# Side-chain changes in a nanobody against a plasmid stabilization protein

The target was a plasmid stabilization protein from the Rhizobium/Agrobacterium group, and the binder was a 126-residue nanobody.

Target sequence: MKLRFTPDAVRDLEELRDWLMPRSPSGHRHVVSAIRAALLRIQDQPQSGRPTARPDIREAIEPRYGFILPYTVRGNVLWVLRVYNARRHPLIWTDDSFG

Starting binder sequence: QVQLQESGGGLVQAGGSLRLSCAASGRTSSIGQTGWYRQAPGKEREFVATISSDGSTNYADSVKGRFTISRDNAKNTVYLQMNSLKPEDTAVYYCAAIHGFLLSLGLDSEDLYVYWGQGTQVTVSS

Predicted starting complex, target first:
Amino acid sequence: MKLRFTPDAVRDLEELRDWLMPRSPSGHRHVVSAIRAALLRIQDQPQSGRPTARPDIREAIEPRYGFILPYTVRGNVLWVLRVYNARRHPLIWTDDSFG
Amino acid sequence: QVQLQESGGGLVQAGGSLRLSCAASGRTSSIGQTGWYRQAPGKEREFVATISSDGSTNYADSVKGRFTISRDNAKNTVYLQMNSLKPEDTAVYYCAAIHGFLLSLGLDSEDLYVYWGQGTQVTVSS
């Protein structure tokens, strides 16, 4: 399945690099590797992401660093819509999820 | 965001030379790899050449030995020197770039080119 990235997803990756690369180049490499693993999983198994409120959108969860990758499949193309960390761009949490 | 603008296309006789330029503006430090693609009428777009930020180059077999891709970092410009041009090189030539993060994923695919220029026409007459 072909991978494509929306302008928003590209912007998310730029912001991630801008923030992380000056602070920890090795941390950036580890995050890149973790995101790559998540992308390869959904590329191989497009149905593996968790469902969302939007029936056409699923989310890959990157468990090591907490990245969330919402995506949609259109034909033979998997569109990555965003790449964000829940701590920096949190979803609306349930009442029992606050730490 | 990155914006790419091609120039240097035109009409040239077979055996002649042209130099295409791809000027990049905006967040140019985000570019990990720049490439040239071409599309002749009625045909699929095809790979021509790439240059990575580390200077590594790659060429389609059909242009090896005739075309040279290079970069001037001071001008944020990538060049395609086209020598020994043939009528079959006639096409619209597009400059395209892969974001450095996407390149670092190791998913080497044309579909990862997220920045595209508008194209420049190259016509090679016999």
């Amino acid at each position: 399945m072909k991978l494509r990235f929306t302008p928003d997803a590209v912007r998310d990756l730029e912001e991630l690099r801008d923030w992380l690369m000056p602070r920890s180049p090795s941390g950036h490499r580890h995050v890149v590797s973790a995101i790559r693993a998540a992308l390869l999983r959904i590329q191989d198994q497009p149905q593996s992401g968790r469902p969302t409120a939007r029936p056409d959108i699923r989310e890959a969860i990157e468990p090591r660093y907490g990245f969330i990758l919402p995506y949609t499949v259109r034909g033979n193309v998997l569109w990555v819509l965003r790449v964000y960390n829940a701590r920096r761009h949190p979803l609306i949490w349930t009442d029992d999820s606050f730490g | 965001q990155v914006q790419l603008q091609e120039s240097g296309g035109g009409l040239v006789q077979a055996g002649g030379s042209l130099r295409l330029s791809c000027a990049a503006s905006g967040r140019t430090s985000s570019i990990g790899q720049t490439g040239w693609y071409r599309q002749a009428p009625g045909k699929e777009r095809e790979f021509v050449a790439t240059i990575s930020s580390d200077g590594s180059t790659n060429y389609a077999d059909s242009v090896k030995g005739r075309f040279t891709i290079s970069r001037d970092n001071a001008k944020n410009t990538v060049y395609l020197q086209m020598n020994s041009l043939k009528p079959e090189d006639t096409a619209v030539y597009y400059c395209a770039a892969i974001h450095g993060f996407l390149l670092s994923l190791g998913l080497d695919s044309e579909d990862l080119y997220v920045y595209w220029g508008q194209g420049t026409q190259v016509t090679v007459s016999s």

The site combined a target strand, Lys2 to Phe5, with helical residues from Val10 to Asp18 and from His28 to Gln43. It offered hydrophobic side chains such as Phe5, Leu13 and Val32 alongside charged ones such as Arg4, Glu14 and Arg17.

All structures and outcomes here were computed, and none was tested experimentally. Numbering runs sequentially along each chain, without an antibody scheme. Each design changed the baseline, meaning the best binder so far.

## Design 1

In the binder's third variable loop, CDR3, Ile98 was changed to Met and Gly100 to Lys. The starting binder had no reliable pose from which to read contacts. With these changes, predicted affinity increased greatly, and this became the baseline. Neither new residue held a steady target contact, so any benefit may have come indirectly, through loop shape.

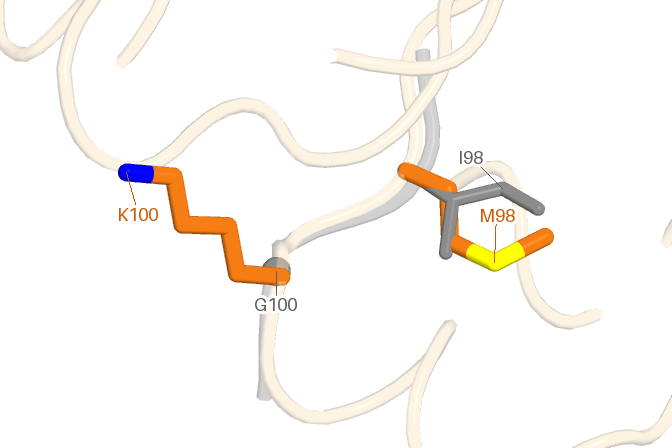
Ile98 to Met and Gly100 to Lys, with the old binder overlaid on the new pose, old side chains gray, new ones orange, and no target residue (otherwise blue) near enough to draw. These views use one predicted model apiece and draw its polar contacts as dashes; the text goes by what most predictions agree on, which may be fewer bonds.

## Design 2

Ser104 went to Leu and Asp111 to Glu. Ser104 had grazed target Val32 and Arg36. Asp111 had lain against target Arg4 and Phe5, forming a salt bridge to the former and a hydrogen bond to the latter's backbone. Modelled binding was severely impaired, and no reliable pose emerged. Keeping the negative charge was not enough in this pairing.

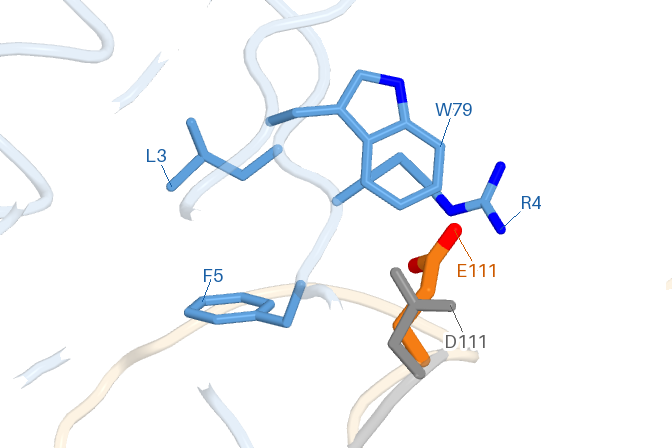
Asp111 to Glu, overlaid on the earlier pose near target Arg4 and Phe5.

## Design 3

Gly106, which had brushed target Arg36, became Arg, and Asp111, the partner of target Arg4, became Leu. The prediction classed the pair as strongly affinity-reducing. The binder could not be placed with confidence. Charge repulsion near target Arg36 and loss of the salt bridge were both plausible causes.

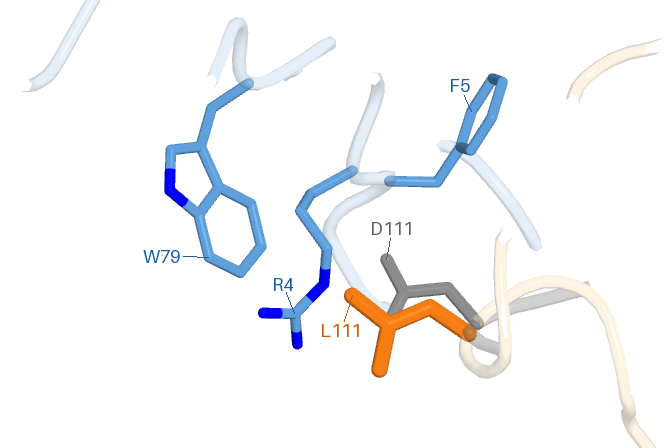
Asp111 to Leu, overlaid on the earlier pose near target Arg4, Phe5 and Trp79.

## Design 4

Val114, in light contact with target Val10 and Glu14, was changed to Tyr. The variant's computed affinity sank far below the baseline. The tyrosine rested against target Val10, a contact that did not explain so large a loss.

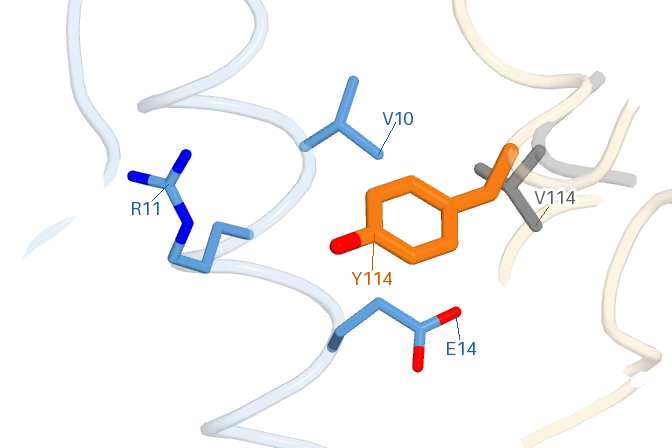
Val114 to Tyr beside target Val10, Arg11 and Glu14.

## Design 5

Leu107 and Asp111 were both changed to Ile. Leu107 had nestled among target Leu3, Phe5 and Leu39, while Asp111 had held target Arg4 and Phe5. Binding appeared greatly diminished in the model, with no dependable pose. Isoleucine branches closer to the backbone than leucine and lacks aspartate's charge, so either change could have loosened the hold on the strand.

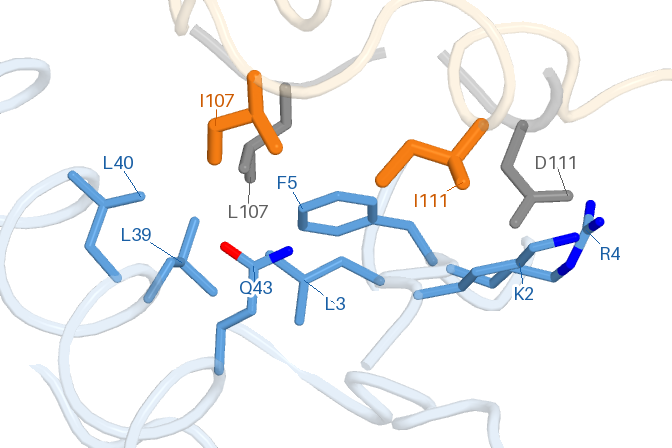
Leu107 to Ile and Asp111 to Ile, with target Leu3, Arg4, Phe5 and Leu39.

## Design 6

Gly106, at the fringe of target Arg36, was changed to Tyr. According to the model, this likely weakened binding a great deal. The pose became uncertain, as it had in the design carrying Arg here, suggesting that the loop needed glycine's small size or backbone freedom.

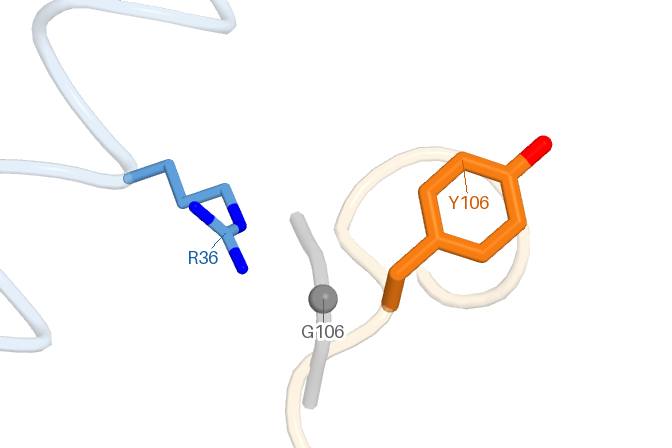
Gly106 to Tyr beside target Arg36.

## Design 7

Phe101 went to Ile and Leu107 to Val. Phe101 had contacted target Leu13, Glu14, Arg17 and His28, and Leu107 had met target Leu3, Phe5 and Leu39. Expected affinity fell steeply, and no trustworthy pose remained. Both changes shortened hydrophobic side chains, perhaps leaving their patches underfilled.

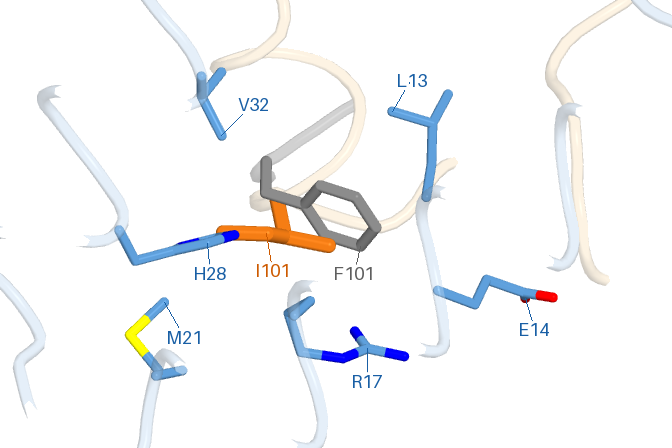
Phe101 to Ile, overlaid on the earlier pose near target Leu13, Glu14, Arg17 and His28.

## Design 8

Gln33 in CDR1 became Glu, and Leu107 became Ser. Gln33 had made no lasting contact, whereas Leu107 had covered target Leu3, Phe5 and Leu39. Predicted binding was badly impaired, leaving the pose unresolved. A small polar serine would suit that oily patch poorly, though the added charge could also have mattered.

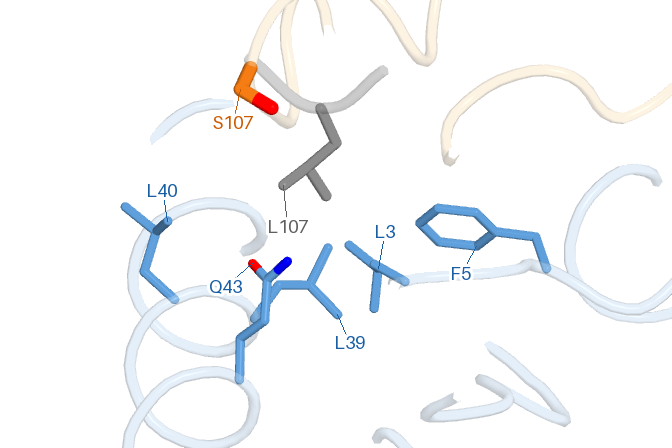
Leu107 to Ser, with target Leu3, Phe5 and Leu39.

## Design 9

Ser104, which had skimmed target Val32 and Arg36, became Leu, and Leu112, which had leaned on target Phe5, became Asp. The model rated this variant strongly affinity-reducing and gave no firm pose. Placing a charge against the aromatic ring may have been costly, but Leu104, shared with design 2, remained a suspect too.

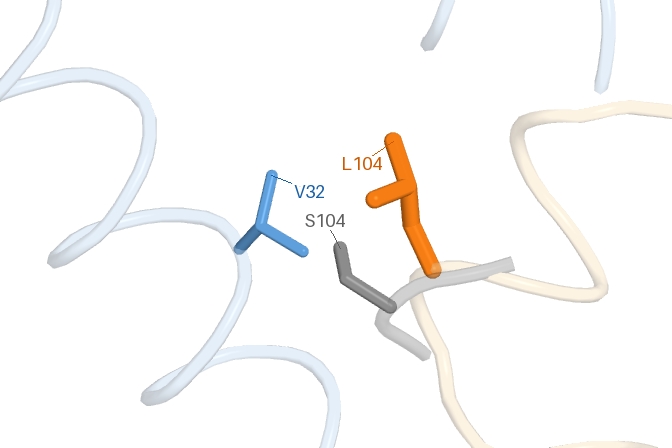
Ser104 to Leu beside target Val32.

## Design 10

Leu102 was changed to Trp and Val114 to Pro. Leu102 had sat against target Leu13, and Val114 had grazed target Val10 and Glu14. Predicted affinity dropped far beneath the baseline, without a credible pose. Tryptophan's bulk or proline's backbone constraint could have distorted CDR3.

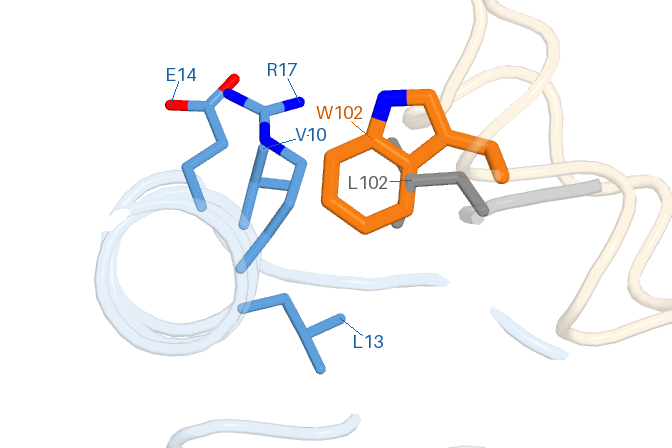
Leu102 to Trp, with target Val10, Leu13, Glu14 and Arg17.

## Design 11

Leu103, which had no consistent target contact, was changed to Ala. Modelled binding appeared greatly enhanced, and the change joined the baseline. Ala103 made no steady contact either, but binder Phe101 left target Leu13 and Glu14 and gained Leu16, Met21 and Val32. Trimming an unused side chain may have let the loop seat that ring on a more hydrophobic surface.

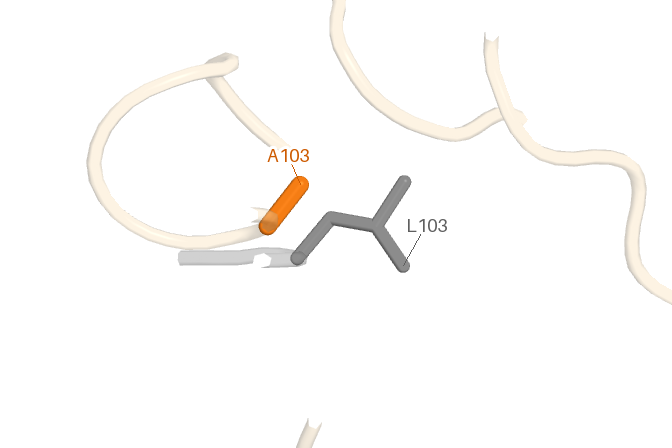
Leu103 to Ala, with no target residue close enough to draw.

## Design 12

Leu102, the neighbour of target Leu13, was changed to Val. The model indicated much weaker binding. The pose shifted, Val102 met target Phe5, and binder Phe101 returned to target Leu13 and Glu14 at the expense of Leu16 and Met21. Since the design with the larger Trp also lost ground, leucine's particular size and shape probably mattered.

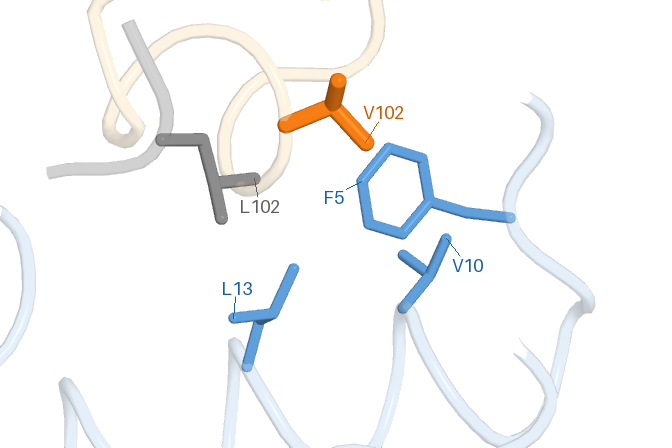
Leu102 to Val, with target Phe5, Val10 and Leu13.

## Design 13

Phe101 became Val and Leu107 became Ile. The ring had touched target Leu16, Arg17, Met21, His28 and Val32, and the leucine target Leu3, Phe5 and Leu39. With this pair, affinity was predicted to decrease. In a shifted pose, Val101 lay against target Leu13, Glu14 and Arg17, while Ile107 left the strand for target Arg36, Leu39 and Leu40. Neither seemed to reproduce the original fit.

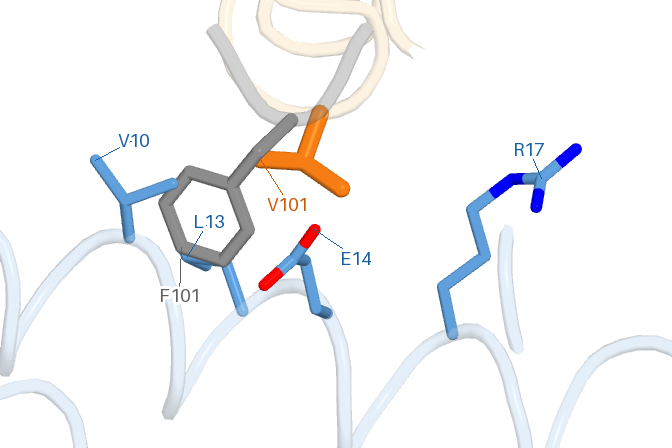
Phe101 to Val, with the old binder overlaid on the new pose near target Leu13, Glu14 and Arg17.

## Design 14

Phe101 and Asp111 were both changed to Leu. The first had engaged the target helices around Leu16 and Val32, the second the target strand at Arg4 and Phe5. Computed binding was heavily impaired, and no reliable placement was found. Both ends of the interface may have been weakened at once.

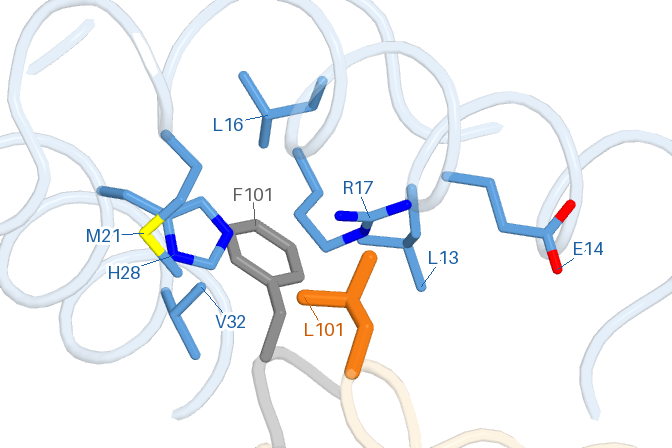
Phe101 to Leu, with target Leu16, Arg17, Met21, His28 and Val32.

## Design 15

Ser109 was changed to Tyr. It had hydrogen-bonded to the backbone of target Leu3 and touched target Phe5. The change was predicted to be strongly affinity-reducing. Tyr109 contacted both residues and hydrogen-bonded to target Gln43, but the backbone bond was gone, and binder Leu107 lost target Leu3 and Phe5. The large ring probably displaced a useful neighbour.

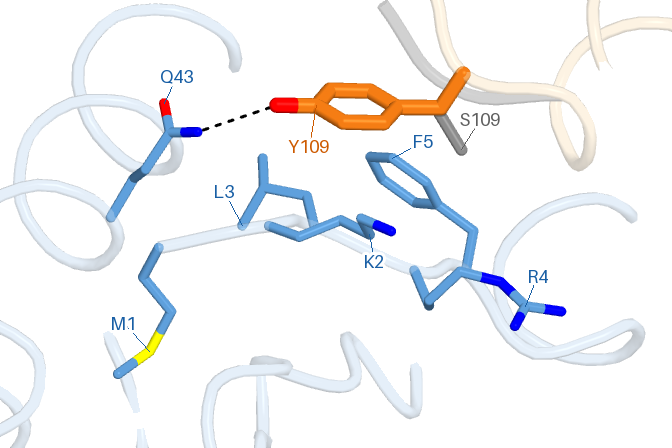
Ser109 to Tyr, with target Leu3, Phe5 and Gln43.

## Design 16

His99, which had rested on target Arg17 and Met21, became Trp, and Leu112, against target Phe5, became Tyr. Expected affinity ended far below the baseline, with no convincing pose. Either larger ring might have crowded the interface.

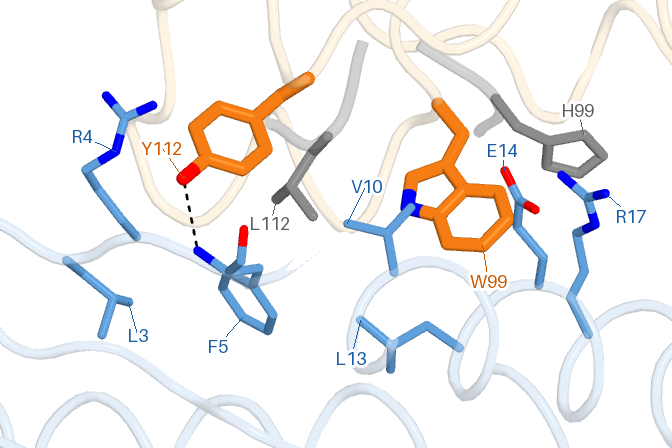
His99 to Trp and Leu112 to Tyr, with target Phe5, Glu14 and Arg17.

## Design 17

Asp54 in CDR2 went to Gly, and His99 to Asn. Asp54 had lacked a steady contact, while His99 had touched target Arg17 and Met21. Binding appeared enhanced in the prediction, and both changes entered the baseline.

The pose shifted, bringing Asn99 against target Glu14, while Gly54 made no stable contact. In CDR1, Arg27 gained salt bridges to target Glu14 and Asp18, and binder Ser30 also reached Glu14. Some packing was lost, including that of binder Phe101 on target Met21 and binder Leu107 on target Leu3. Recruiting CDR1 may have outweighed this, though neither change could be credited alone.

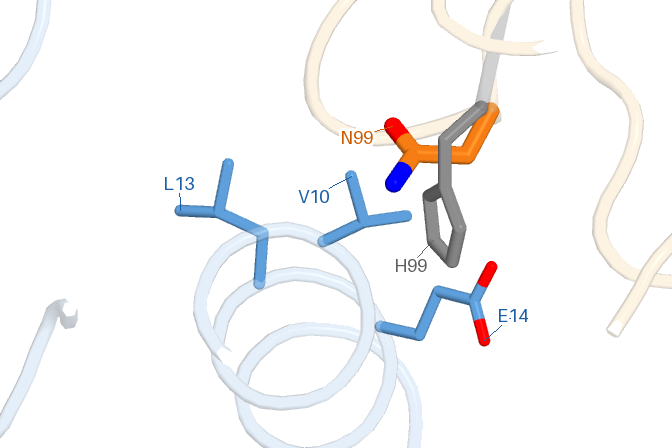
His99 to Asn, with the old binder overlaid on the new pose near target Val10, Leu13 and Glu14.

## Design 18

Phe101, by now surrounded by target Leu13, Leu16, Arg17, Val31, Val32 and Ile35, was changed to Tyr. By the model's account, this likely diminished binding greatly. Tyr101 lay against target Leu13, Glu14 and Arg17 and hydrogen-bonded to target Asp18, while binder Arg27 lost its salt bridges. The hydroxyl probably suited the hydrophobic pocket poorly and drew the ring toward a polar partner.

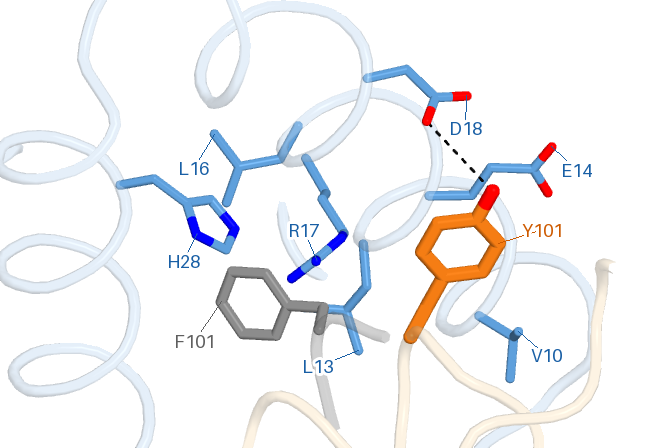
Phe101 to Tyr, with target Leu13, Glu14, Arg17 and Asp18.

## Design 19

Asp111 was changed to Trp. In this baseline it had contacted target Lys2 and Leu3, hydrogen-bonding to the latter's backbone. Predicted affinity decreased sharply, and the pose was no longer dependable. Together with the paired Glu, Leu and Ile variants, this suggested that the strand's edge called for a short hydrogen-bond acceptor.

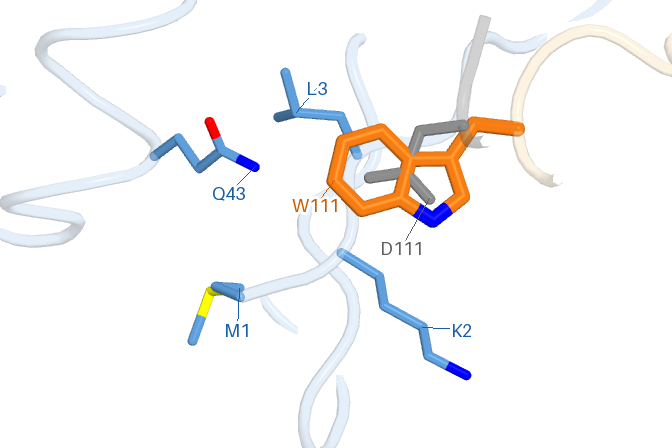
Asp111 to Trp, with target Met1, Lys2, Leu3 and Gln43.

## The resulting binder and its interface

Design 17 was the best overall, with predicted binding far better than the start. It carried Asp54 to Gly, Ile98 to Met, His99 to Asn, Gly100 to Lys and Leu103 to Ala.

Final binder sequence: QVQLQESGGGLVQAGGSLRLSCAASGRTSSIGQTGWYRQAPGKEREFVATISSGGSTNYADSVKGRFTISRDNAKNTVYLQMNSLKPEDTAVYYCAAMNKFLASLGLDSEDLYVYWGQGTQVTVSS

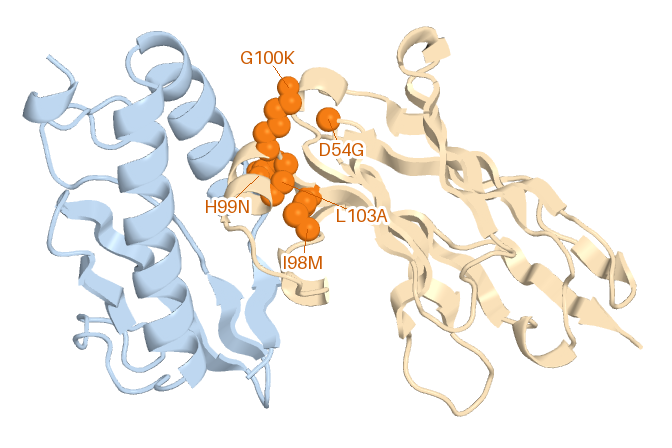
The final complex, with the target pale blue, the binder pale orange and side chains that differ from the start as orange spheres.

The predictions favored a hydrophobic CDR3 face, with Phe101 between the target helices and Leu102 against target Phe5 and Leu13. Medium-sized aliphatic residues completed it: binder Leu105 and Leu107 lay along target Arg36, and binder Leu112 and Val114 covered target Phe5. Around this core, the favored pose had a short polar Asp111 bonding to the target strand's backbone, a positive Arg27 facing target Glu14 and Asp18, and binder Asn99 and Tyr115 also meeting Glu14.

The predictions also favored small residues at binder positions 103, 106 and 109. They disfavored shrinking Leu102, adding a hydroxyl to Phe101, and placing large aromatic rings at positions 106, 109, 111 or 114. Replacing Leu107 or removing the ring of Phe101 also looked unfavorable, although that evidence came only from paired changes.